Side-chain replacements in a nanobody designed against an Actinomadura regulator

The target is an Lrp/AsnC family transcriptional regulator from Actinomadura, possibly a single domain of it.

Target sequence: MDGTDLAILAALVDDGRMTNAALAARVGIAESTCAYRVRALRDSGVITRITARLDLGVLGHPINAIIKVRLGSHSRDHVRTLYDRLVDVPGALTVLHVGGDDDFLLHVAVAGPQELRDLILEHVTVHPVVRQTETQLVFEVRDGRGVLTR

Starting nanobody, numbered sequentially along the chain: QVQLVESGGGLVQAGGSLRLSCAASGFTFSLNVMGWYRQAPGKEREFVAAISSSGGSTYYADSVKGRFTISRDNAKNTVYLQMNSLKPEDTAVYYCAVKAGYSSSSFNFNTYWGQGTQVTVSS

All structures and outcomes here are computed predictions, and no binding was measured.

The first trial changes binder asparagine 32 to aspartate and lysine 99 to glutamate, and predicted binding is weaker. In the starting design, Asn32 in CDR1 hydrogen-bonds to target Thr125, while Lys99 in CDR3 bonds to the backbone of target Thr125, His127 and Val130. The variant cannot be placed reliably. Glutamate cannot donate hydrogen bonds as lysine does, which may contribute.

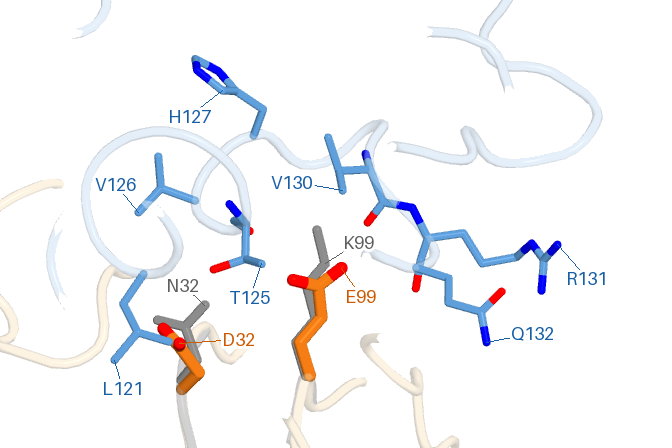
Lysine 99 to glutamate and asparagine 32 to aspartate, overlaid on the earlier pose near target Thr125, His127 and Val130, with old side chains gray, new ones orange and target residues blue. These views use one predicted model apiece and draw its polar contacts as dashes; the discussion ignores those that don't recur across predictions.

Changing asparagine 32 to tyrosine, lysine 99 to isoleucine, tyrosine 102 to serine and asparagine 110 to tyrosine gives a variant that also underperforms the starting design in silico. Its placement is uncertain. Binder positions 102 and 110 had only marginal contacts, so suspicion falls more on the other replacements, particularly as isoleucine lacks the amino group of Lys99.

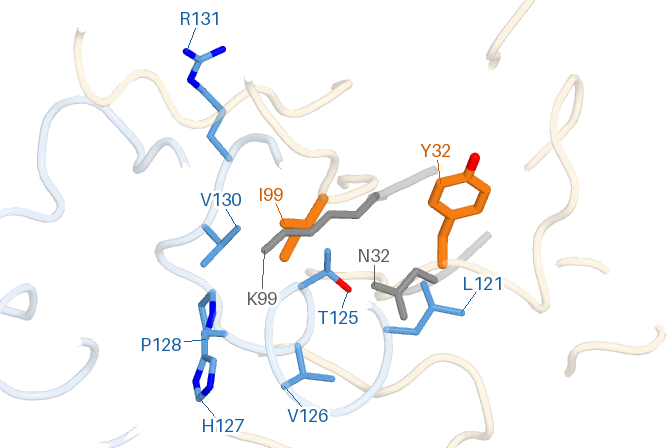
Lysine 99 to isoleucine and asparagine 32 to tyrosine, overlaid on the earlier pose near target Leu121, Thr125 and Val130.

With phenylalanine 29 to serine and asparagine 108 to aspartate, the nanobody is predicted to bind more tightly and becomes the current lead. Binder position 29 has no steady contact in either form. Asp108 in CDR3, like the asparagine, lies against target Glu134 and bonds to the Thr135 backbone. Binder Leu31 newly meets target Arg117, but the contacts do not show which replacement helps.

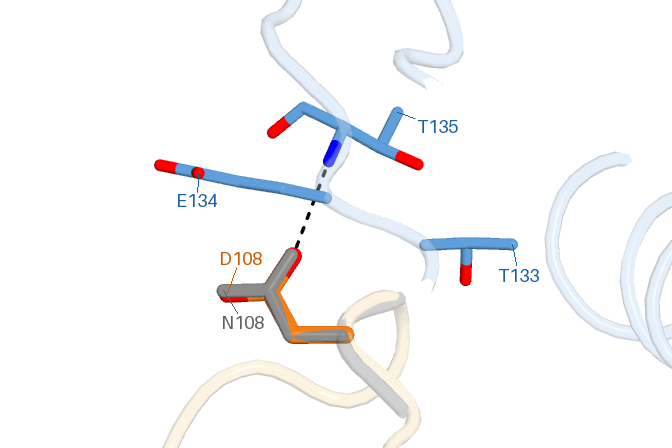
Asparagine 108 to aspartate beside target Thr133, Glu134 and Thr135.

The next trial changes serine 54 to glutamate and aspartate 108 to glycine. Predicted binding is much weaker, and no dependable binding arrangement emerges. Glycine removes the side chain that lay against target Glu134 and may loosen CDR3. In CDR2, the new glutamate could be repelled by target Glu122, which the serine only grazed.

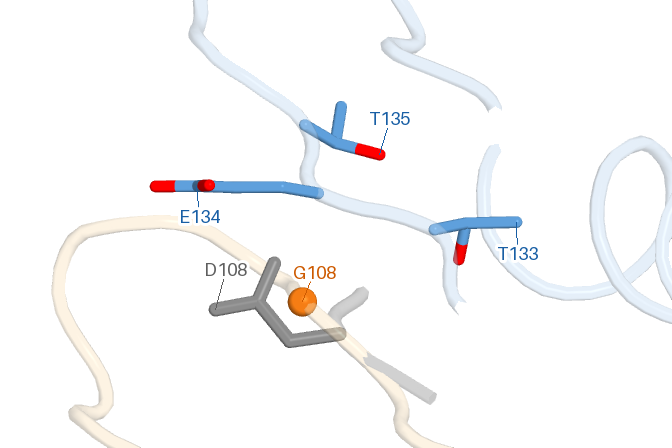
Aspartate 108 to glycine beside target Thr133, Glu134 and Thr135.

Serine 54 to arginine, paired with aspartate 108 to asparagine, is inferior to the current lead by the score. Binder Arg54 forms a salt bridge with target Asp118, binder Glu44 gains a hydrogen bond to target His74, and Asn108 keeps the aspartate's contacts. These contacts leave the decline unexplained and show that an added salt bridge need not improve a design.

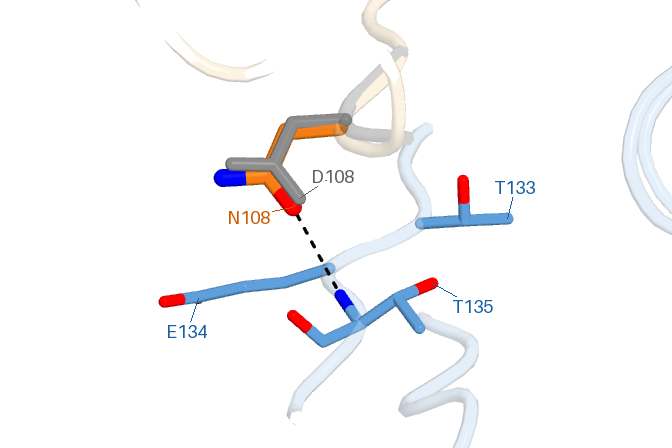
Aspartate 108 to asparagine beside target Thr133, Glu134 and Thr135.

A CDR3 variant with glycine 101 to aspartate, tyrosine 102 to phenylalanine and serine 104 to glycine is predicted to bind better, and it becomes the current lead. Binder Tyr102 rested against target Gln132, whereas Phe102 also reaches Glu134. The ring may settle better on this strand without its hydroxyl. Binder positions 101 and 104 make no lasting contact, though they could affect loop shape.

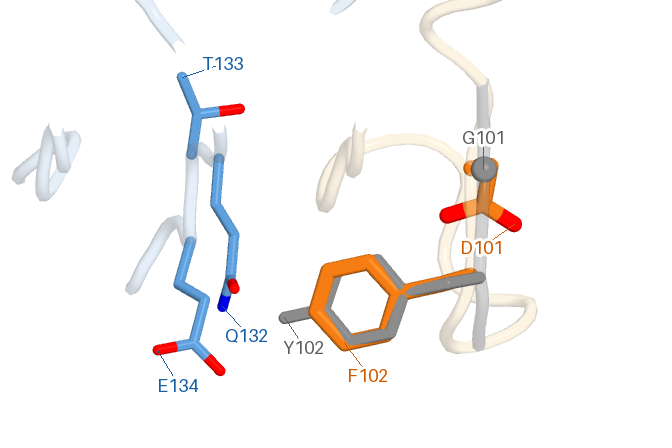
Tyrosine 102 to phenylalanine and glycine 101 to aspartate, with target Gln132, Thr133 and Glu134.

Changing serine 29 to phenylalanine and alanine 100 to lysine yields a design predicted to bind more weakly. Neither position holds a target contact before or after, so any effect is probably indirect. Binder Leu31 loses target Arg117, binder Val33 loses target Val126, and framework Tyr37 moves its hydrogen bond from the backbone of target Pro128 to that of Val126.

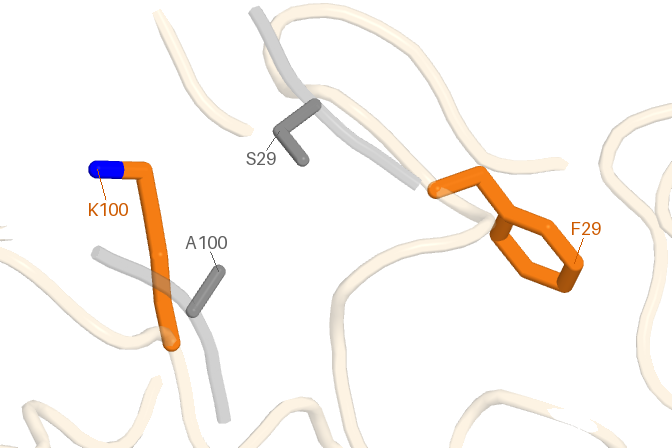
Serine 29 to phenylalanine and alanine 100 to lysine, with the old binder laid onto the new pose and no target residue close enough to draw.

The following trial combines lysine 99 to valine, aspartate 108 to glycine, phenylalanine 109 to tyrosine and threonine 111 to valine. It is predicted to bind far worse and has no reliable placement. In the current lead, binder Phe109 covers target Ile120, Leu121 and Thr125, while the other replaced residues bond to the target backbone. Losing their polar side chains together plausibly unsettles CDR3.

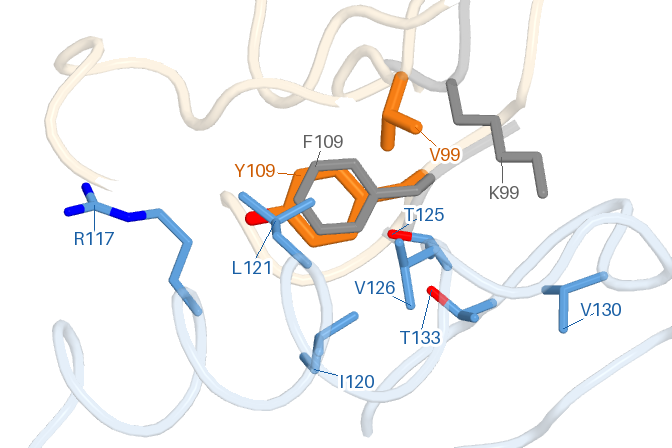
Phenylalanine 109 to tyrosine and lysine 99 to valine, with target Ile120, Leu121, Thr125 and Val130.

Lysine 99 to phenylalanine, serine 106 to glutamate and threonine 111 to glutamine together make predicted binding much weaker. Binder Phe99 touches target Thr125 and Val130 but forms none of the lysine's hydrogen bonds. Gln111 keeps the main-chain pairing with target Arg131 and loses the threonine's side-chain bond. Glu106, like the serine, only brushes target Arg117. Nonpolar contact appears a poor substitute for the lost bonds.

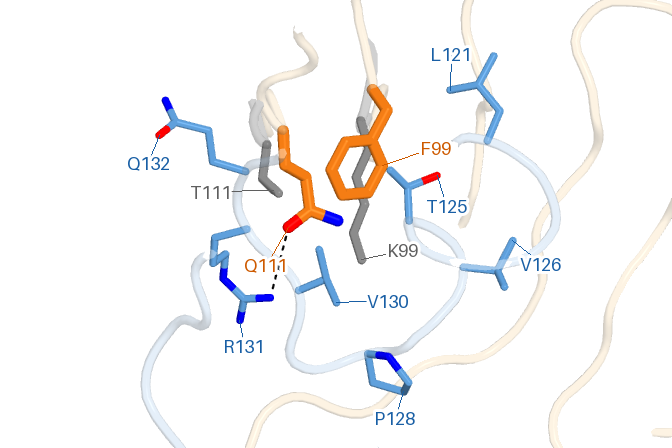
Lysine 99 to phenylalanine and threonine 111 to glutamine, with target Thr125, Val130 and Arg131.

A variant carrying lysine 99 to glutamine and phenylalanine 107 to alanine underperforms in silico. Binder Gln99 hardly reaches the target. Phe107 fitted against target Pro113, Leu116, Arg117, Ile120 and Thr135, whereas alanine retains only Thr135, including the main-chain bond. Leaving this largely hydrophobic patch uncovered is a likely cost, alongside the lost lysine bonds.

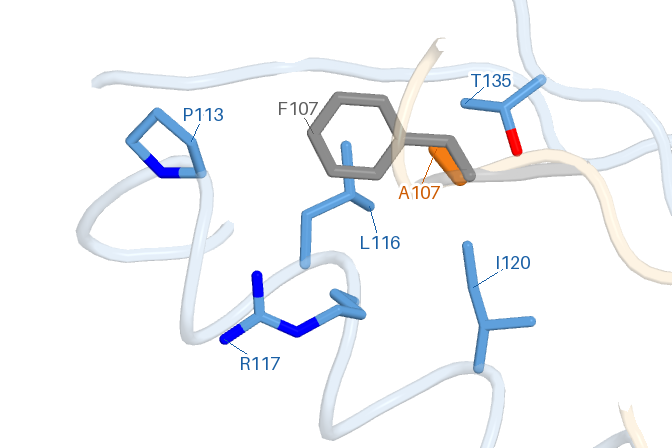
Phenylalanine 107 to alanine, with target Pro113, Leu116, Arg117, Ile120 and Thr135.

With phenylalanine 102 to asparagine, phenylalanine 107 to tyrosine and phenylalanine 109 to tyrosine, predicted binding is about the same, and the current lead stays. Both binder tyrosines largely preserve the ring contacts, and Tyr107 hydrogen-bonds to the backbone of target Pro113. Asn102 loses target Gln132 and Glu134, while binder Asn110 gains a bond to Gln132. Gains and losses may cancel.

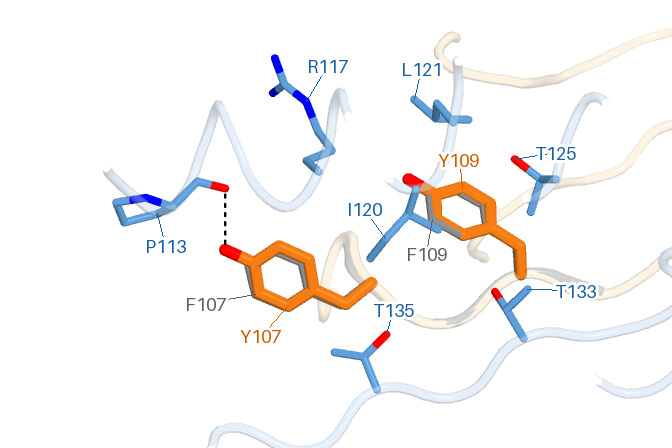
Phenylalanine 107 to tyrosine and phenylalanine 109 to tyrosine, with target Pro113, Ile120, Leu121 and Thr125.

Changing phenylalanine 102 to proline and aspartate 108 to asparagine gives a design predicted to bind worse. Binder Pro102 gives up target Gln132 and Glu134, Asn108 keeps the existing contacts, and Asn110 again bonds to target Gln132. Both returns to Asn108 accompany a decline, suggesting a preference for aspartate, although neither isolates it.

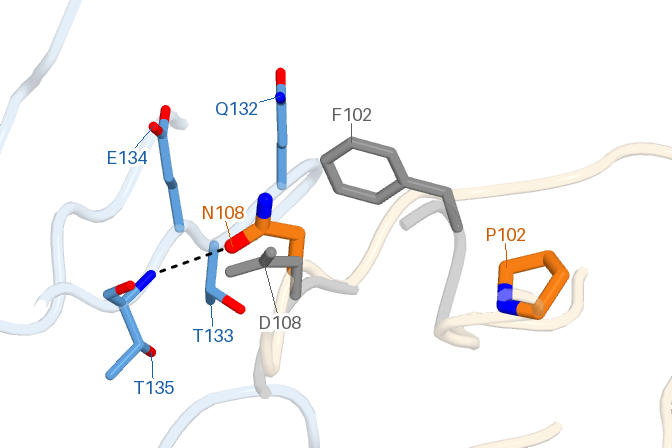
Aspartate 108 to asparagine and phenylalanine 102 to proline, with target Gln132, Glu134 and Thr135.

The trial of valine 33 to arginine, phenylalanine 102 to serine and asparagine 110 to tyrosine is far inferior by the score. In CDR1, Arg33 trades the valine's contact with target Val126 for Leu121 and a salt bridge to Glu122. Binder Tyr110 extends from target Gln132 to Arg131, while Ser102 scarcely touches that strand. Framework Tyr37 and Phe47 shift from target Pro128 to Val126. These exchanges do not clearly explain so large a decline.

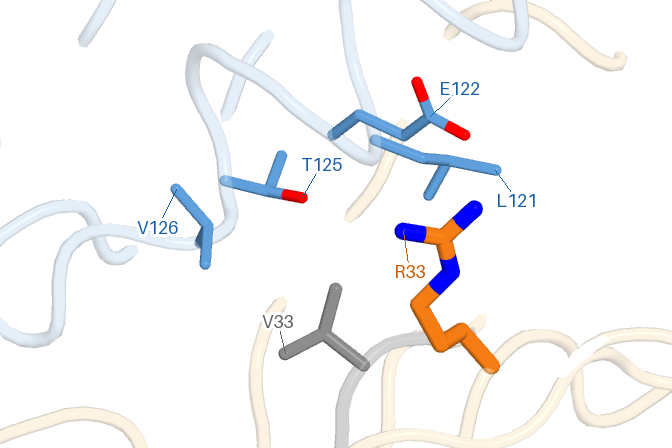
Valine 33 to arginine, with target Leu121, Glu122, Thr125 and Val126.

Next come leucine 31 to serine, asparagine 32 to aspartate, alanine 100 to lysine and serine 106 to glycine. This variant outperforms the current lead in silico and replaces it. Binder Ser31 and Gly106 both hydrogen-bond to target Arg117 through their main chains, where leucine lay against it and serine made only slight contact. Smaller residues may let the arginine approach. Framework Tyr37 now bonds to the backbone of target Thr125 and Val126 instead of Pro128. Binder Asp32 and Lys100 make no steady contact, and both appeared in unsuccessful trials, so neither is prohibitive in itself.

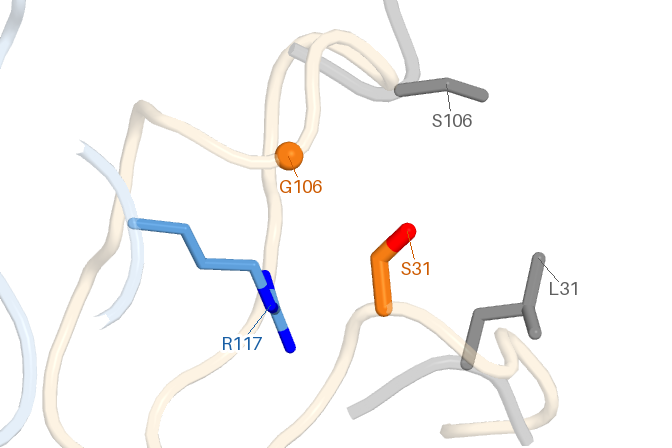
Leucine 31 to serine and serine 106 to glycine near target Arg117, with the old binder laid onto the new pose.

Serine 31 to glycine, tyrosine 59 to serine, phenylalanine 102 to threonine and phenylalanine 109 to methionine give a design predicted to bind much more weakly. Binder Gly31 loses the bond to target Arg117. In CDR2, Ser59 lacks the tyrosine's bond to target Asp118 and its contact with Glu122. Thr102 leaves the target, and Met109 keeps its main-chain pairing but no longer reaches target Ile120. The losses probably accumulate.

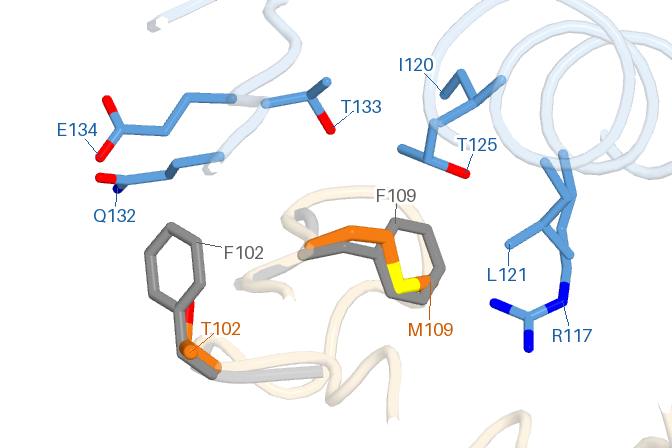
Phenylalanine 109 to methionine and phenylalanine 102 to threonine, with target Ile120, Leu121, Gln132 and Glu134.

Another trial changes phenylalanine 107 to isoleucine, aspartate 108 to leucine, phenylalanine 109 to threonine and asparagine 110 to isoleucine. Predicted binding is far weaker, with no trustworthy placement. This binder segment had run along target Gln132 to Thr135, with its rings on the neighboring helix. Smaller, branched side chains may be unable to cover the same surface.

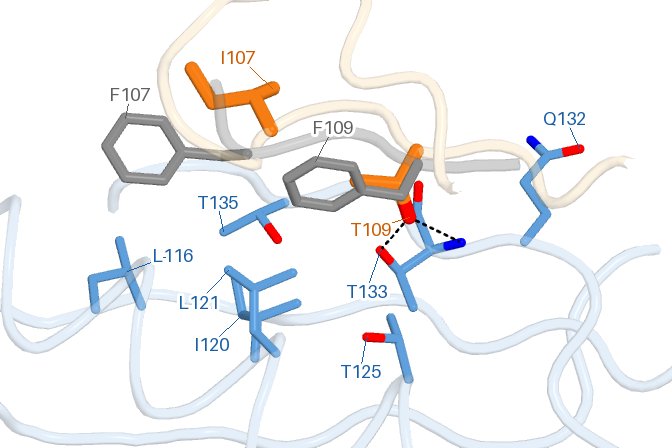
Phenylalanine 109 to threonine and phenylalanine 107 to isoleucine, with target Leu116, Ile120, Leu121 and Thr135.

With serine 31 to glutamine, tyrosine 59 to asparagine and threonine 111 to glutamate, the nanobody is predicted to bind far worse. Its pose shifts. Binder Gln31 touches target Arg117 without the hydrogen bond, and Asn59 loses target Asp118 and Glu122. Glu111 still pairs with target Arg131 but drops the bond to the Val130 backbone. Binder Lys99 regains bonds to target His127 and Val130, apparently without compensating.

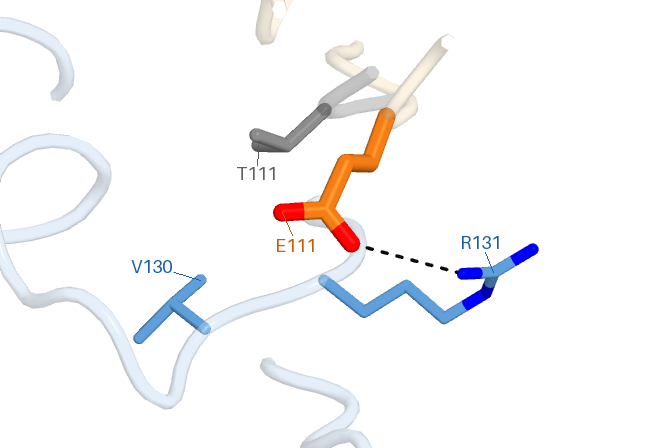
Threonine 111 to glutamate beside target Val130 and Arg131.

The combination of serine 31 to proline, phenylalanine 109 to aspartate and threonine 111 to lysine is far inferior by the score, and its position on the target is unresolved. Proline may distort the binder backbone that engaged target Arg117. Aspartate would bring a charge to target Ile120 and Leu121, and lysine would add positive charge beside target Arg131.

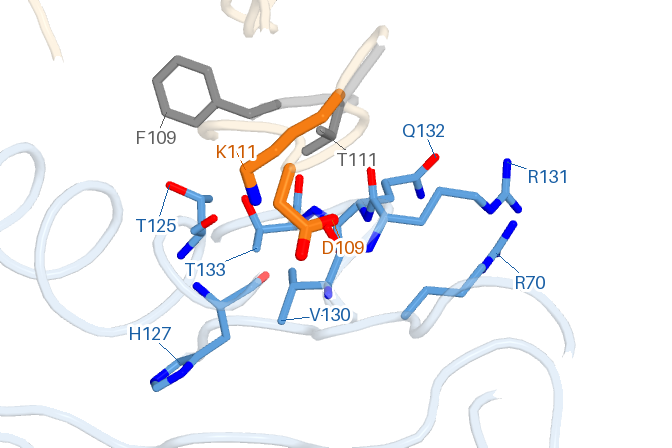
Phenylalanine 109 to aspartate and threonine 111 to lysine, overlaid on the earlier pose near target Thr125, Arg131 and Thr133.

The best design overall carries Ser29, Ser31, Asp32, Lys100, Asp101, Phe102, Gly104, Gly106 and Asp108. It is predicted to bind far better than the starting nanobody, with moderate confidence in the modelled interface.

Final sequence: QVQLVESGGGLVQAGGSLRLSCAASGFTSSSDVMGWYRQAPGKEREFVAAISSSGGSTYYADSVKGRFTISRDNAKNTVYLQMNSLKPEDTAVYYCAVKKDFSGSGFDFNTYWGQGTQVTVSS

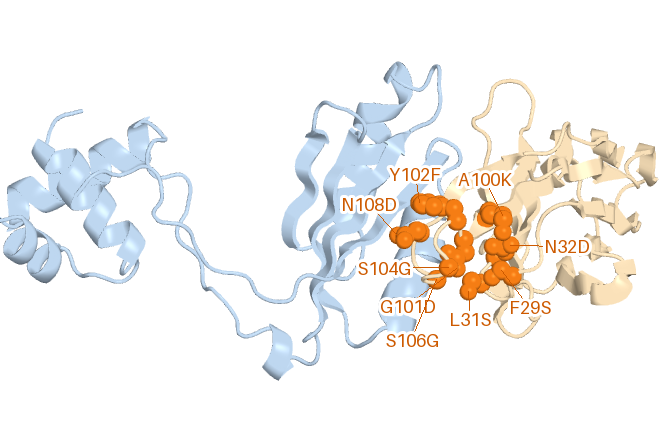
The final complex, with the target pale blue, the binder pale orange and side chains that differ from the start as orange spheres.

The predictions favor a CDR3 that pairs with the target strand from Arg131 to Thr135 and sets aromatic rings at binder positions 107 and 109 against the helix bearing Leu116, Ile120 and Leu121. Phenylalanine suits both, and tyrosine appears tolerable. They also favor binder Lys99 and Thr111 as hydrogen-bond partners for the target backbone, with Asp108 and, less strictly, Phe102 along the strand.

Around this core, the favored binder residues are the small Ser31 and Gly106 near target Arg117, Tyr59 beside target Asp118 and Glu122, and framework Tyr37 against target Val126 and Pro128. Because every trial combines replacements, these preferences remain inferences. The predictions argue against shrinking or charging the aromatic positions, replacing Lys99 or Thr111, putting glycine at 108, and relying on a new salt bridge to offset changes elsewhere.